# Antibody Fv variants against a carrier domain of linear gramicidin synthase

A tyrosine sits in a loop between two helices, flanked by leucine, proline and phenylalanine side chains and a few polar groups. It marks the site used here on the carrier domain of linear gramicidin synthase subunit A from Brevibacillus parabrevis.

Target: APRTELEATLAHIWGEVLGIERIGIRDNFFELGGDSIKGLQIASRLQRINWTMVINHLFLYPTIEQIAPFVTSEQ

Starting Fv: VH: QVQLVQSGAEVKKPGASVKVSCKASGYTSTEYVMHWVRQAPGQGLEWMGRILFYINDTKYAPRLQDRVTMTRDTSTSTVYMELSSLRSEDTAVYYCARLEPKLHQKLYWGQGTTVTVSS VL: DVVMTQSPLSLPVTLGQPASISCKSSQSSENGFFDIIVNWFQQRPGQSPRRLIYETSNRDSGVPDRFSGSGSGTDFTLKISRVEAEDVGVYYCMQEGRGPPTFGQGTRLEIK

Modelled complex:
């Protein structure tokens, strides 16, 4: 389960893009069917709410729990 | 200012194991990644793997994953890299590199640990 | 694994003149793969590596503005606008985004 506002936002957006109702913070993006197109879609939706996720980080940090510290807000 | 101090040089025989430590001093958070990179004499850099200190999760380079283990000790702010079944081609300087995602991805390096594998 | 090829491997430069180092990946953009991003590292003689550029074009904190990175697709470049004596060392590119991170073979920058 998400433990922060950031993790909850990531789980929501990953679920919308991947077509999955519930995303756990330890679920692996690629095992859920993620690919470069879906990664770009996730990044685009995050950018619209002023969060930046660099999709290249997904190879080393493929879960929400792992990548969350790398997601930034540019205000 | 984070400083990373690595354990001292090691001389090992083929088939042995080596465990290199990397200890942080100064201000430290737990939300960081420790990468390990090695450099054989006269050669370039090779990524070995990373450990996420905050959740104790590891990912290793496929070429090394059957021989490398990375661990952490939260009480001493120390990360360890152990490489087993040593071969002569494992002779290298081993670097730890600490990535702080929330400090604009600041990257700190240890001083390097020379490991020599000889018969 | 993605192979990163640097050129030149040896780069003698006159002080105050510009320098340029190229890094090319073995793999182009393909279906199912992300475009890579490239980091650049400097290793002065006898020292640990130091990152200069991350995510292709962002300078790390404390890196002089004479260093710049650019590129996309398979072709990436590090430029030094005016080489100084302290710039002597070996420069490495490293890709992120396609499997394990991989480094170029290095470019030795020397003052002639």
């Amino acid at each position: 389960a998400p433990r922060t506002e950031l993790e909850a936002t990531l789980a929501h957006i990953w679920g919308e893009v991947l077509g999955i109702e519930r995303i756990g913070i330890r679920d692996n993006f690629f095992e859920l069917g993620g690919d470069s197109i879906k990664g770009l879609q996730i990044a685009s939706r995050l950018q619209r709410i002023n969060w930046t996720m660099v999709i290249n980080h997904l190879f080393l940090y493929p879960t929400i729990e792992q990548i969350a510290p790398f997601v930034t807000s540019e205000q | 200012q984070v400083q990373l101090v690595q354990s001292g040089a090691e001389v090992k025989k083929p088939g042995a194991s080596v465990k290199v430590s990397c200890k942080a001093s100064g201000y430290t958070s737990t939300e960081y990644v420790m990468h390990w990179v090695r450099q054989a004499p006269g050669q370039g850099l090779e990524w070995m793997g990373r450990i996420l200190f905050y959740i104790n999760d590891t990912k290793y380079a496929p070429r090394l994953q059957d021989r490398v283990t990375m661990t952490r000790d939260t009480s001493t702010s120390t990360v360890y890299m152990e490489l087993s079944s040593l071969r002569s081609e494992d002779t290298a300087v081993y670097y730890c590199a600490r990535l702080e995602p929330k400090l604009h991805q600041k990257l700190y390096w240890g001083q390097g640990t020379t490991v020599t594998v000889s018969s | 694994d993605v192979v990163m090829t640097q050129s030149p491997l040896s780069l003698p430069v006159t002080l105050g003149q510009p320098a340029s180092i190229s890094c090319k990946s073995s793999q182009s953009s393909e279906n199912g793969f992300f475009d890579i991003i490239v980091n650049w590292f400097q290793q002065r003689p006898g020292q640990s590596p130091r990152r200069l550029i991350y995510e292709t074009s962002n300078r790390d904190s404390g890196v002089p503005d004479r260093f710049s990175g650019s590129g996309s697709g398979t072709d990436f470049t590090l430029k030094i606008s005016r080489v100084e004596a302290e710039d002597v060392g070996v420069y490495y590119c490293m890709q992120e985004g396609r499997g394990p991170p991989t480094f170029g073979q290095g470019t030795r920058l020397e003052i002639k």

All structures and changes in binding are computed, with nothing measured at the bench. Binder residues carry a VH or VL prefix, and unprefixed residues are the target's. Numbering runs sequentially along each chain rather than following an antibody scheme.

At the start, VH covers Tyr61 and the helix bearing Glu65, Gln66, Pro69 and Phe70. VL meets Ser36, Ile55, Asn56 and Leu58, and both chains touch Leu60. Each round builds on the current lead, initially the starting Fv.

## Round 1: VH V33Y

The binder with VH V33Y is predicted to underperform the start by a wide margin and is dropped. In CDR-H1, the tyrosine keeps valine's contacts with Tyr61 and Phe70 and adds a hydrogen bond to the Gln66 backbone. However, the pose shifts, breaking bonds from VH His35 to Tyr61 and VH Arg50 to the Leu60 backbone. The ring is probably too bulky here.

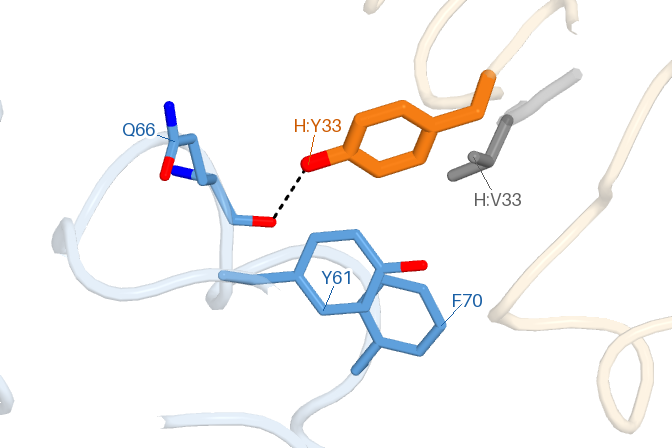
VH V33Y beside Tyr61, Gln66 and Phe70, with the old side chain gray, the new one orange and target residues blue. These views use one predicted model apiece and draw its polar contacts as dashes; the text goes by what most predictions agree on, which may be fewer bonds.

## Round 2: VH K102R, VH Q105L, VL R98P

This variant is modelled to engage the target slightly more strongly and becomes the current lead. In CDR-H3, VH Arg102 rests on Pro69 as lysine did, while VH Leu105 trades glutamine's glancing contact with His57 for packing against Phe70. In CDR-L3, VL Pro98 settles onto Phe59. Added nonpolar contact may explain the gain, though no substitution is isolated.

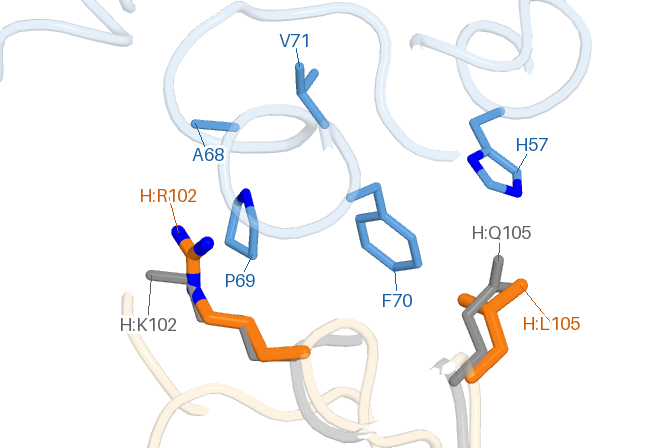
VH K102R and Q105L with His57, Pro69 and Phe70.

## Round 3: VH E31Y, VH D57Q, VL F34H

With these substitutions, predicted binding is slightly tighter, and all are carried forward. VH Tyr31 stays on Pro69. In CDR-H2, VH Gln57 hydrogen-bonds to Glu65 as well as Gln66, plausibly because a longer, neutral amide suits an acidic neighbor. In CDR-L1, VL His34 keeps Phe59 but exchanges Ser36 and Ile55 for a bond to Asn56.

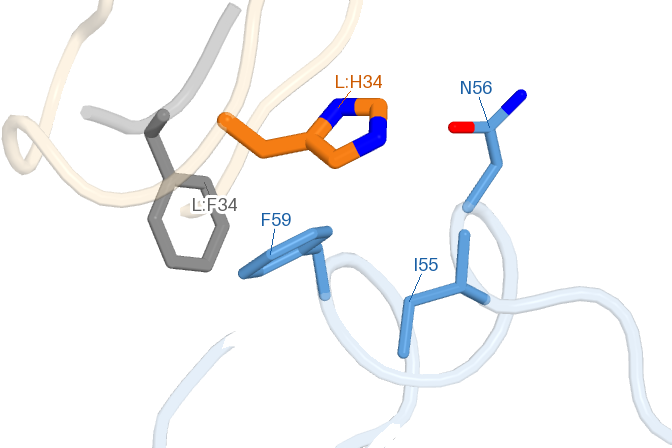
VL F34H near Ile55, Asn56 and Phe59, with the old binder laid onto the new pose.

## Round 4: VL E30P, F33N, D35I

These CDR-L1 changes seem to do little to predicted binding, so the current lead stays. VL Asn33 hydrogen-bonds to Ser36, which phenylalanine only grazed, and VL Ile35 reaches Asn56 and Phe59. VL Pro30 stays clear of the target. VL His34 loses its Asn56 bond and Phe59 contact, perhaps cancelling the gains.

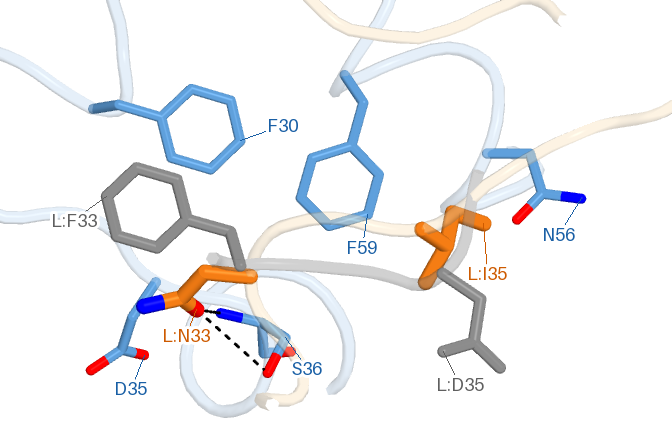
VL F33N and D35I with Asp35, Ser36, Asn56 and Phe59 of the target.

## Round 5: VH V33I, VH Q57L, VL H34W

This binder is predicted to underperform the current lead and is set aside. VH Ile33 still meets Phe70, but VH Leu57 cannot make glutamine's hydrogen bonds to Glu65 and Gln66. VL Trp34 gains Ile55 while losing the Asn56 bond. Trading polar bonds for packing may be the cost, with the blame unresolved.

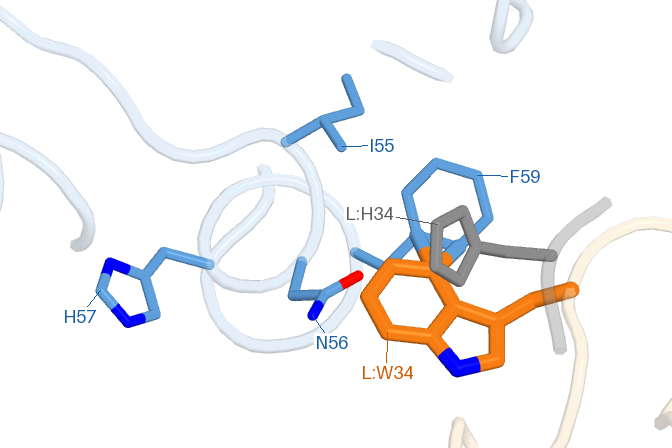
VL H34W with Ile55, Asn56 and Phe59.

## Round 6: VH Q57Y

The VH Q57Y variant is computed to engage the target less strongly than the current lead. Tyrosine lies against Gln66 but forfeits the bonds to it and Glu65. Contacts regained at Tyr61 and Leu60 do not compensate, suggesting that this polar spot prefers an amide to a ring.

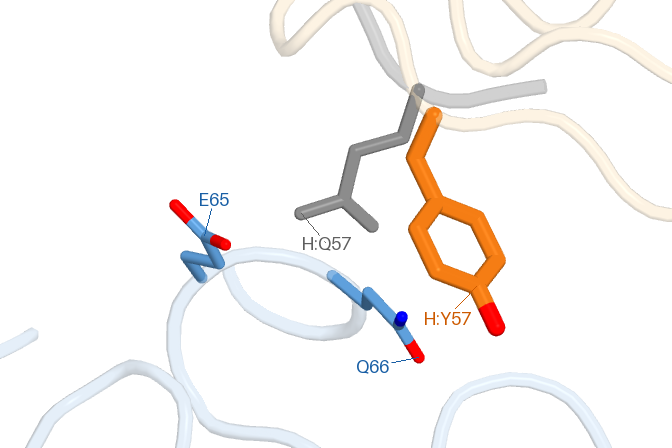
VH Q57Y beside Glu65 and Gln66.

## Round 7: VH Y31E

Restoring glutamate gives slightly tighter predicted binding, and this variant becomes the current lead. Either side chain lies on Pro69, so the local contact does not explain the gain. The benefit may be indirect, since VH Arg102 now hydrogen-bonds to the backbone of Ala68 and Val71.

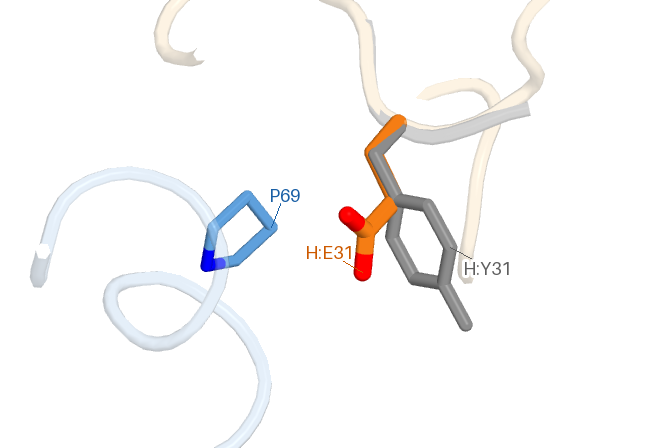
VH Y31E beside Pro69.

## Round 8: VL H34Q

The VL H34Q change seems neutral in the prediction and is not kept. Glutamine loses histidine's bond to Asn56 and only brushes Ile55 and Phe59, while VL Phe33 picks up Phe59. The Asn56 bond therefore looks dispensable.

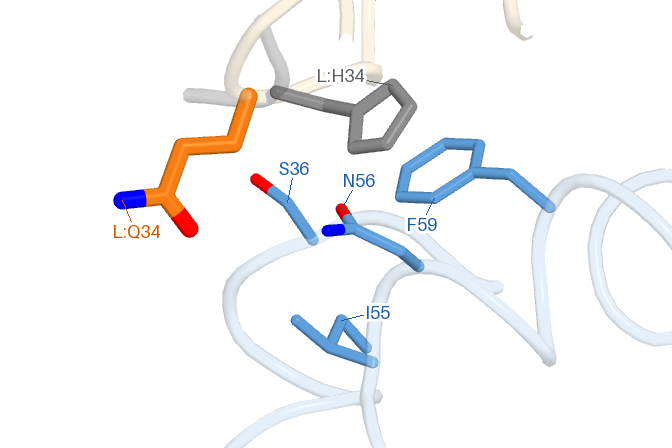
VL H34Q with Ile55, Asn56 and Phe59.

## Round 9: VH E31V, VH I55Q, VL I37S

This binder is predicted to fall far short of the current lead. Beforehand, VH Glu31 touches Pro69, VH Ile55 lies along Glu65 and Gln66, and VL Ile37 covers Asn56 and Leu60. The variant cannot be placed reliably, so losing the isoleucines' nonpolar surface is only a possible cause.

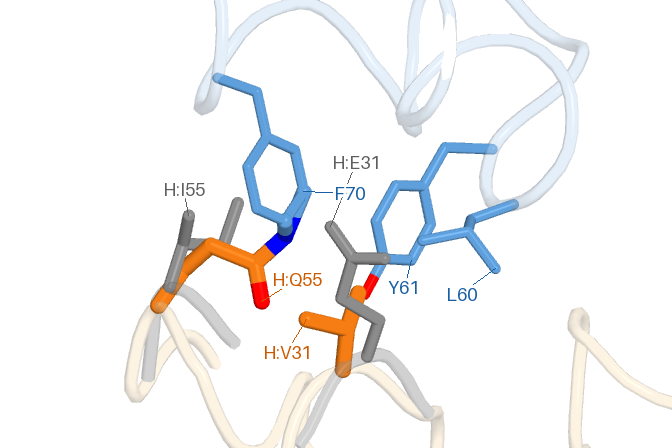
VH I55Q and E31V with Leu60, Tyr61 and Phe70, the old binder overlaid on the new pose.

## Round 10: VH Y54V, I55K, Q57S

This CDR-H2 variant is modelled to engage far less strongly than the current lead. VH Val54 loses tyrosine's bond to the Gln66 backbone and its packing against Gln66 and Pro69. VH Lys55 retains only Glu65, and VH Ser57 only Gln66. The pose moves and the VH Arg102 backbone bonds break. Any of the substitutions could contribute.

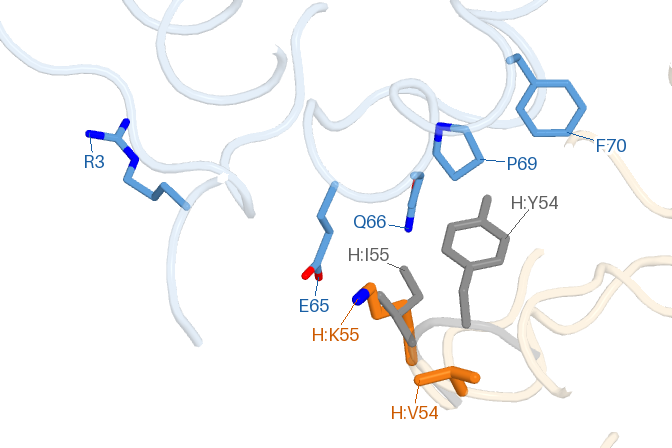
VH Y54V and I55K with Glu65, Gln66 and Pro69.

## Round 11: VH Y32F, VL S29L, VL P98R

With this set, expected binding is much like that of the current lead, which stays. None of these CDR positions holds a lasting target contact before or after, including VL Pro98 in this comparison. VH Arg102 loses its backbone bonds without evident cost, which cautions against giving them much weight.

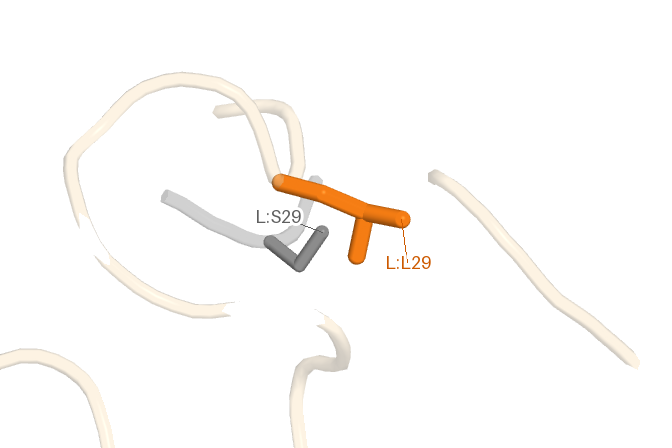
VL S29L, with no target residue near enough to draw.

## Round 12: VH E31L

The VH E31L change seems to leave predicted binding where it is, and glutamate is retained. Leucine rests on Pro69 just as glutamate does, so this contact apparently needs no negative charge.

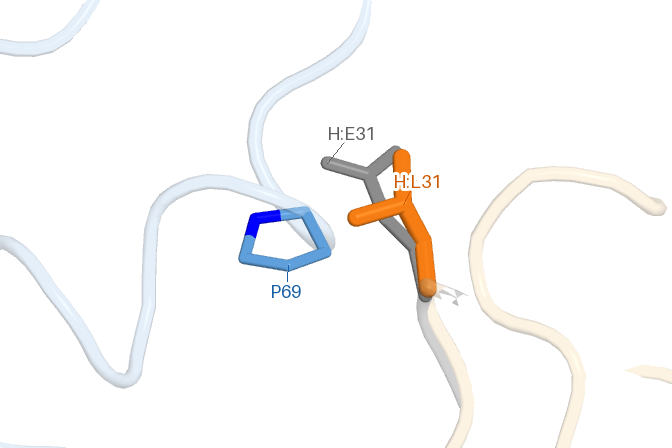
VH E31L beside Pro69.

## Round 13: VH Y54F, VH I55Q, VL H34T

This binder is predicted to trail the current lead badly. In a shifted pose, VH Phe54 leaves Gln66 and Pro69 and merely grazes Arg3. VH Gln55 bonds to the Glu65 backbone but loses Gln66, and VL Thr34 bonds to Ser36 instead of Asn56. The missing tyrosine hydroxyl is a plausible cause, although it is not tested alone.

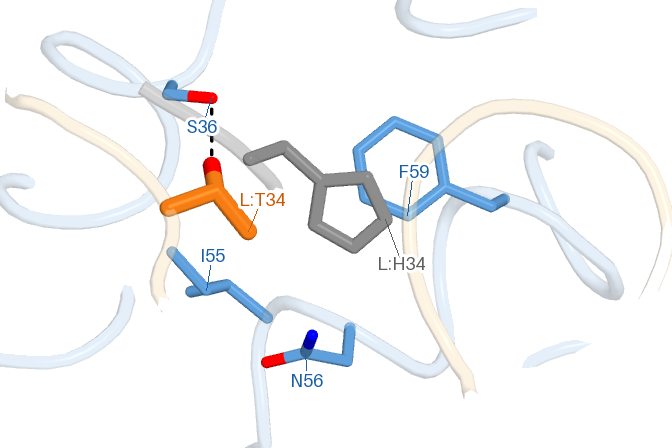
VL H34T with Ser36, Asn56 and Phe59.

## Round 14: VH V33F

The VH V33F variant is computed to engage far less strongly than the current lead. Valine sits against Phe70, whereas phenylalanine yields no trustworthy pose. Together with round 1, this suggests too little room for an aromatic ring, with or without a hydroxyl.

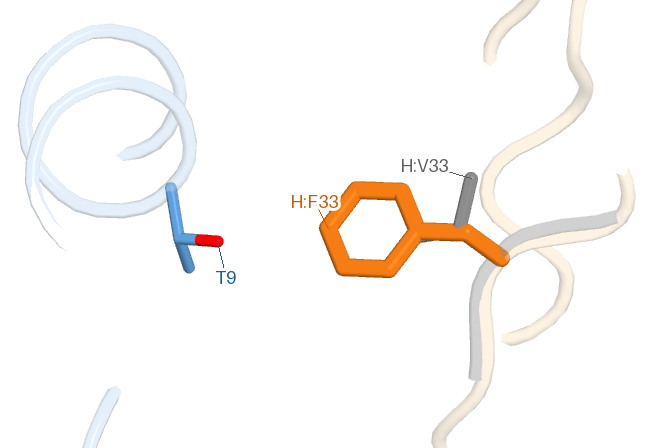
VH V33F with Thr9, the old binder overlaid on the new pose.

## Round 15: VH Y54L, VL H34W, VL I37L

With these substitutions, predicted binding is looser than for the current lead. VL Trp34 spreads onto the target's Phe30, Asp35, Ser36 and Ile55 but gives up the Asn56 bond. VL Leu37 loses Leu60, and VH Leu54 comes away from Gln66 and Pro69. The broader tryptophan contact apparently cannot offset these losses.

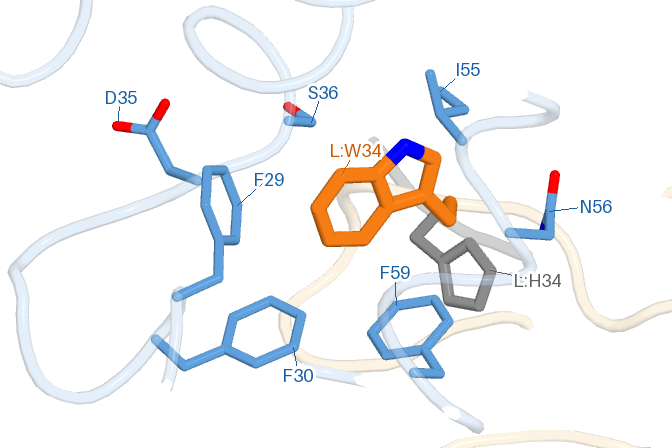
VL H34W with the target's Phe30, Asp35, Ser36, Ile55 and Phe59.

## Round 16: VH Y54I

The VH Y54I change seems to hurt predicted binding severely, and the current lead stands. No dependable pose remains to inspect. This substitution isolates the position, and isoleucine presumably lacks both the flat ring that covers Pro69 and the hydroxyl that can reach the Gln66 backbone.

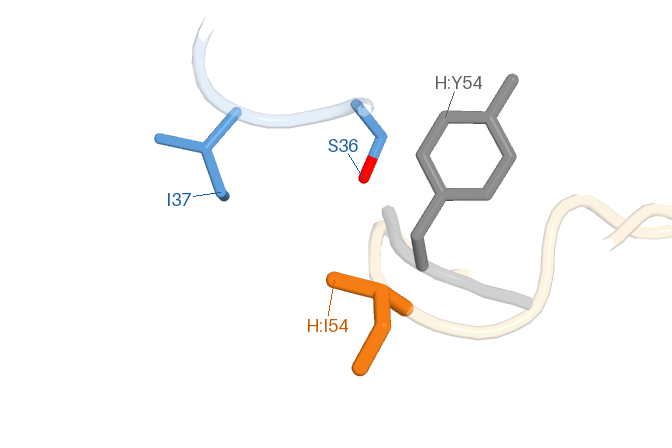
VH Y54I with the target's Ser36 and Ile37, the old binder overlaid on the new pose.

## Round 17: VH L52S, VH Q57H, VL I37L

This binder is predicted to underperform the current lead heavily. VH Ser52 loses leucine's packing against Tyr61 and Gln66, VH His57 bonds only to Gln66, and VL Leu37 again misses Leu60. VH Tyr54 also releases Gln66 and VH Val33 releases Phe70. VH Leu52 may brace these neighbors, though its effect is not separated.

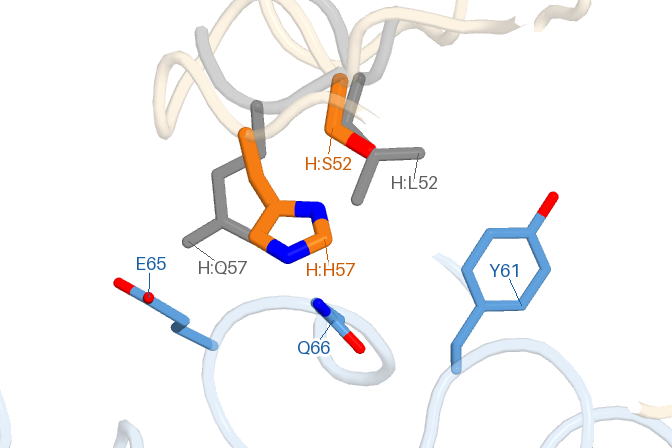
VH Q57H and L52S with Tyr61, Glu65 and Gln66.

## Round 18: VL E30P, E96P, P101S

This variant is modelled to engage slightly more strongly and becomes the current lead. In CDR-L3, VL Pro96 touches Leu60 as glutamate did, while VL positions 30 and 101 remain off the target. VL Phe33 now lies against the target's Phe30 and Asp35 and bonds through its backbone to Ser36. Moving prolines may reshape the loops, but no single substitution earns the credit.

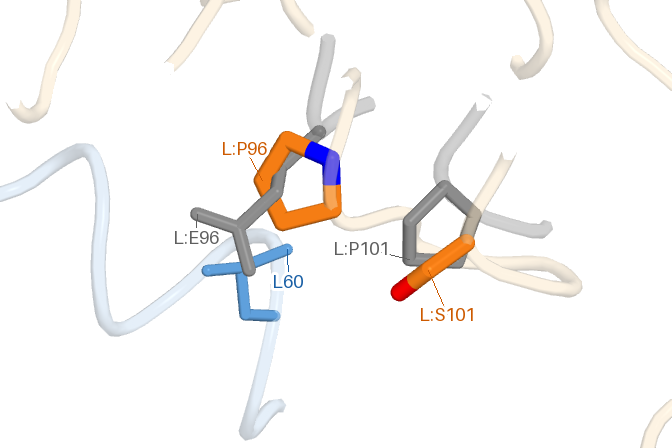
VL E96P and P101S with Leu60.

## Round 19: VL F33N, H34F, D35I

With this CDR-L1 set, expected binding is about level with the current lead, which is retained. VL Asn33 keeps only Phe30, and VL Phe34 loses Asn56 and just skims Phe59. VL Ile35 gains Ile55 and Phe59, and the VL Gly32 backbone takes over the Ser36 bond, so the exchanges appear to balance.

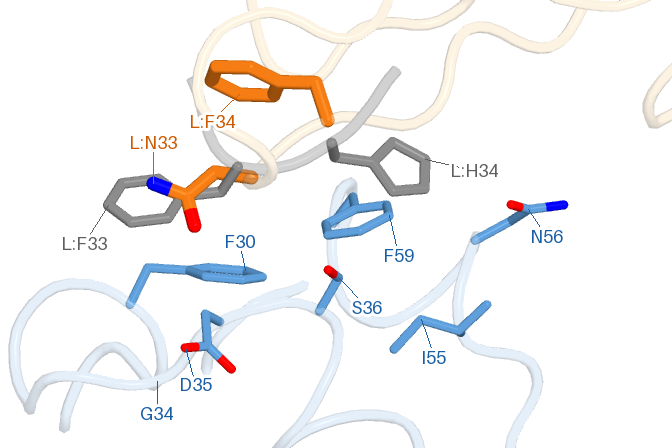
VL F33N and H34F with Phe30, Ser36, Asn56 and Phe59.

## The final design

The round 18 variant ranks highest, with predicted binding far better than the start although each accepted step is slight. It carries VH D57Q, K102R and Q105L, together with VL E30P, F34H, E96P, R98P and P101S.

Final Fv: VH: QVQLVQSGAEVKKPGASVKVSCKASGYTSTEYVMHWVRQAPGQGLEWMGRILFYINQTKYAPRLQDRVTMTRDTSTSTVYMELSSLRSEDTAVYYCARLEPRLHLKLYWGQGTTVTVSS VL: DVVMTQSPLSLPVTLGQPASISCKSSQSSPNGFHDIIVNWFQQRPGQSPRRLIYETSNRDSGVPDRFSGSGSGTDFTLKISRVEAEDVGVYYCMQPGPGPSTFGQGTRLEIK

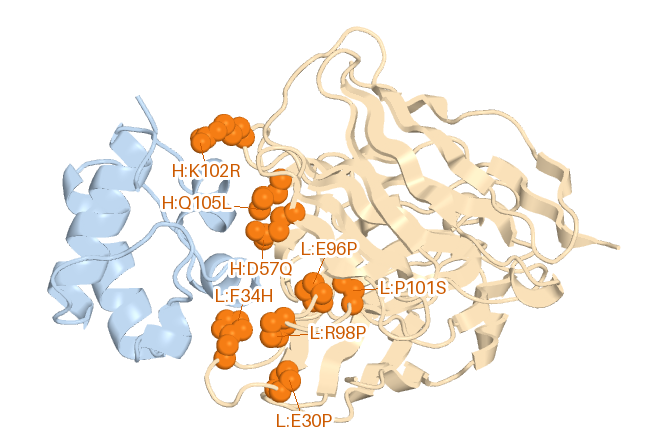
The whole final complex, target pale blue and binder pale orange, with side chains that differ from the start as orange spheres.

## What this target wants from a binder

The predictions favor a close VH fit over Tyr61 and the helix from Glu65 to Phe70. Single substitutions give the firmest evidence: VH 54 wants tyrosine against Gln66 and Pro69, VH 33 a compact valine against Phe70, and VH 57 a hydrogen-bonding glutamine beside Gln66. Combined substitutions suggest, less certainly, keeping aliphatic side chains at VH 52, VH 55 and VL 37. In CDR-H3, VH Leu99, Pro101, Arg102 and Leu105 complete the cover over Pro69 and Phe70. VH 31 accepts glutamate or leucine, with tyrosine slightly behind.

The VL side looks more forgiving. The favored design places VL Pro96 on Leu60, VL Pro98 on Phe59, VL Phe33 on Phe30 and VL His34 at Asn56, but several arrangements of VL 33 to 35 fare about equally.

The predictions argue against aromatic rings at VH 33, tyrosine at VH 57 and replacing VH Tyr54. Extra contacts elsewhere do not rescue the variants that make those changes.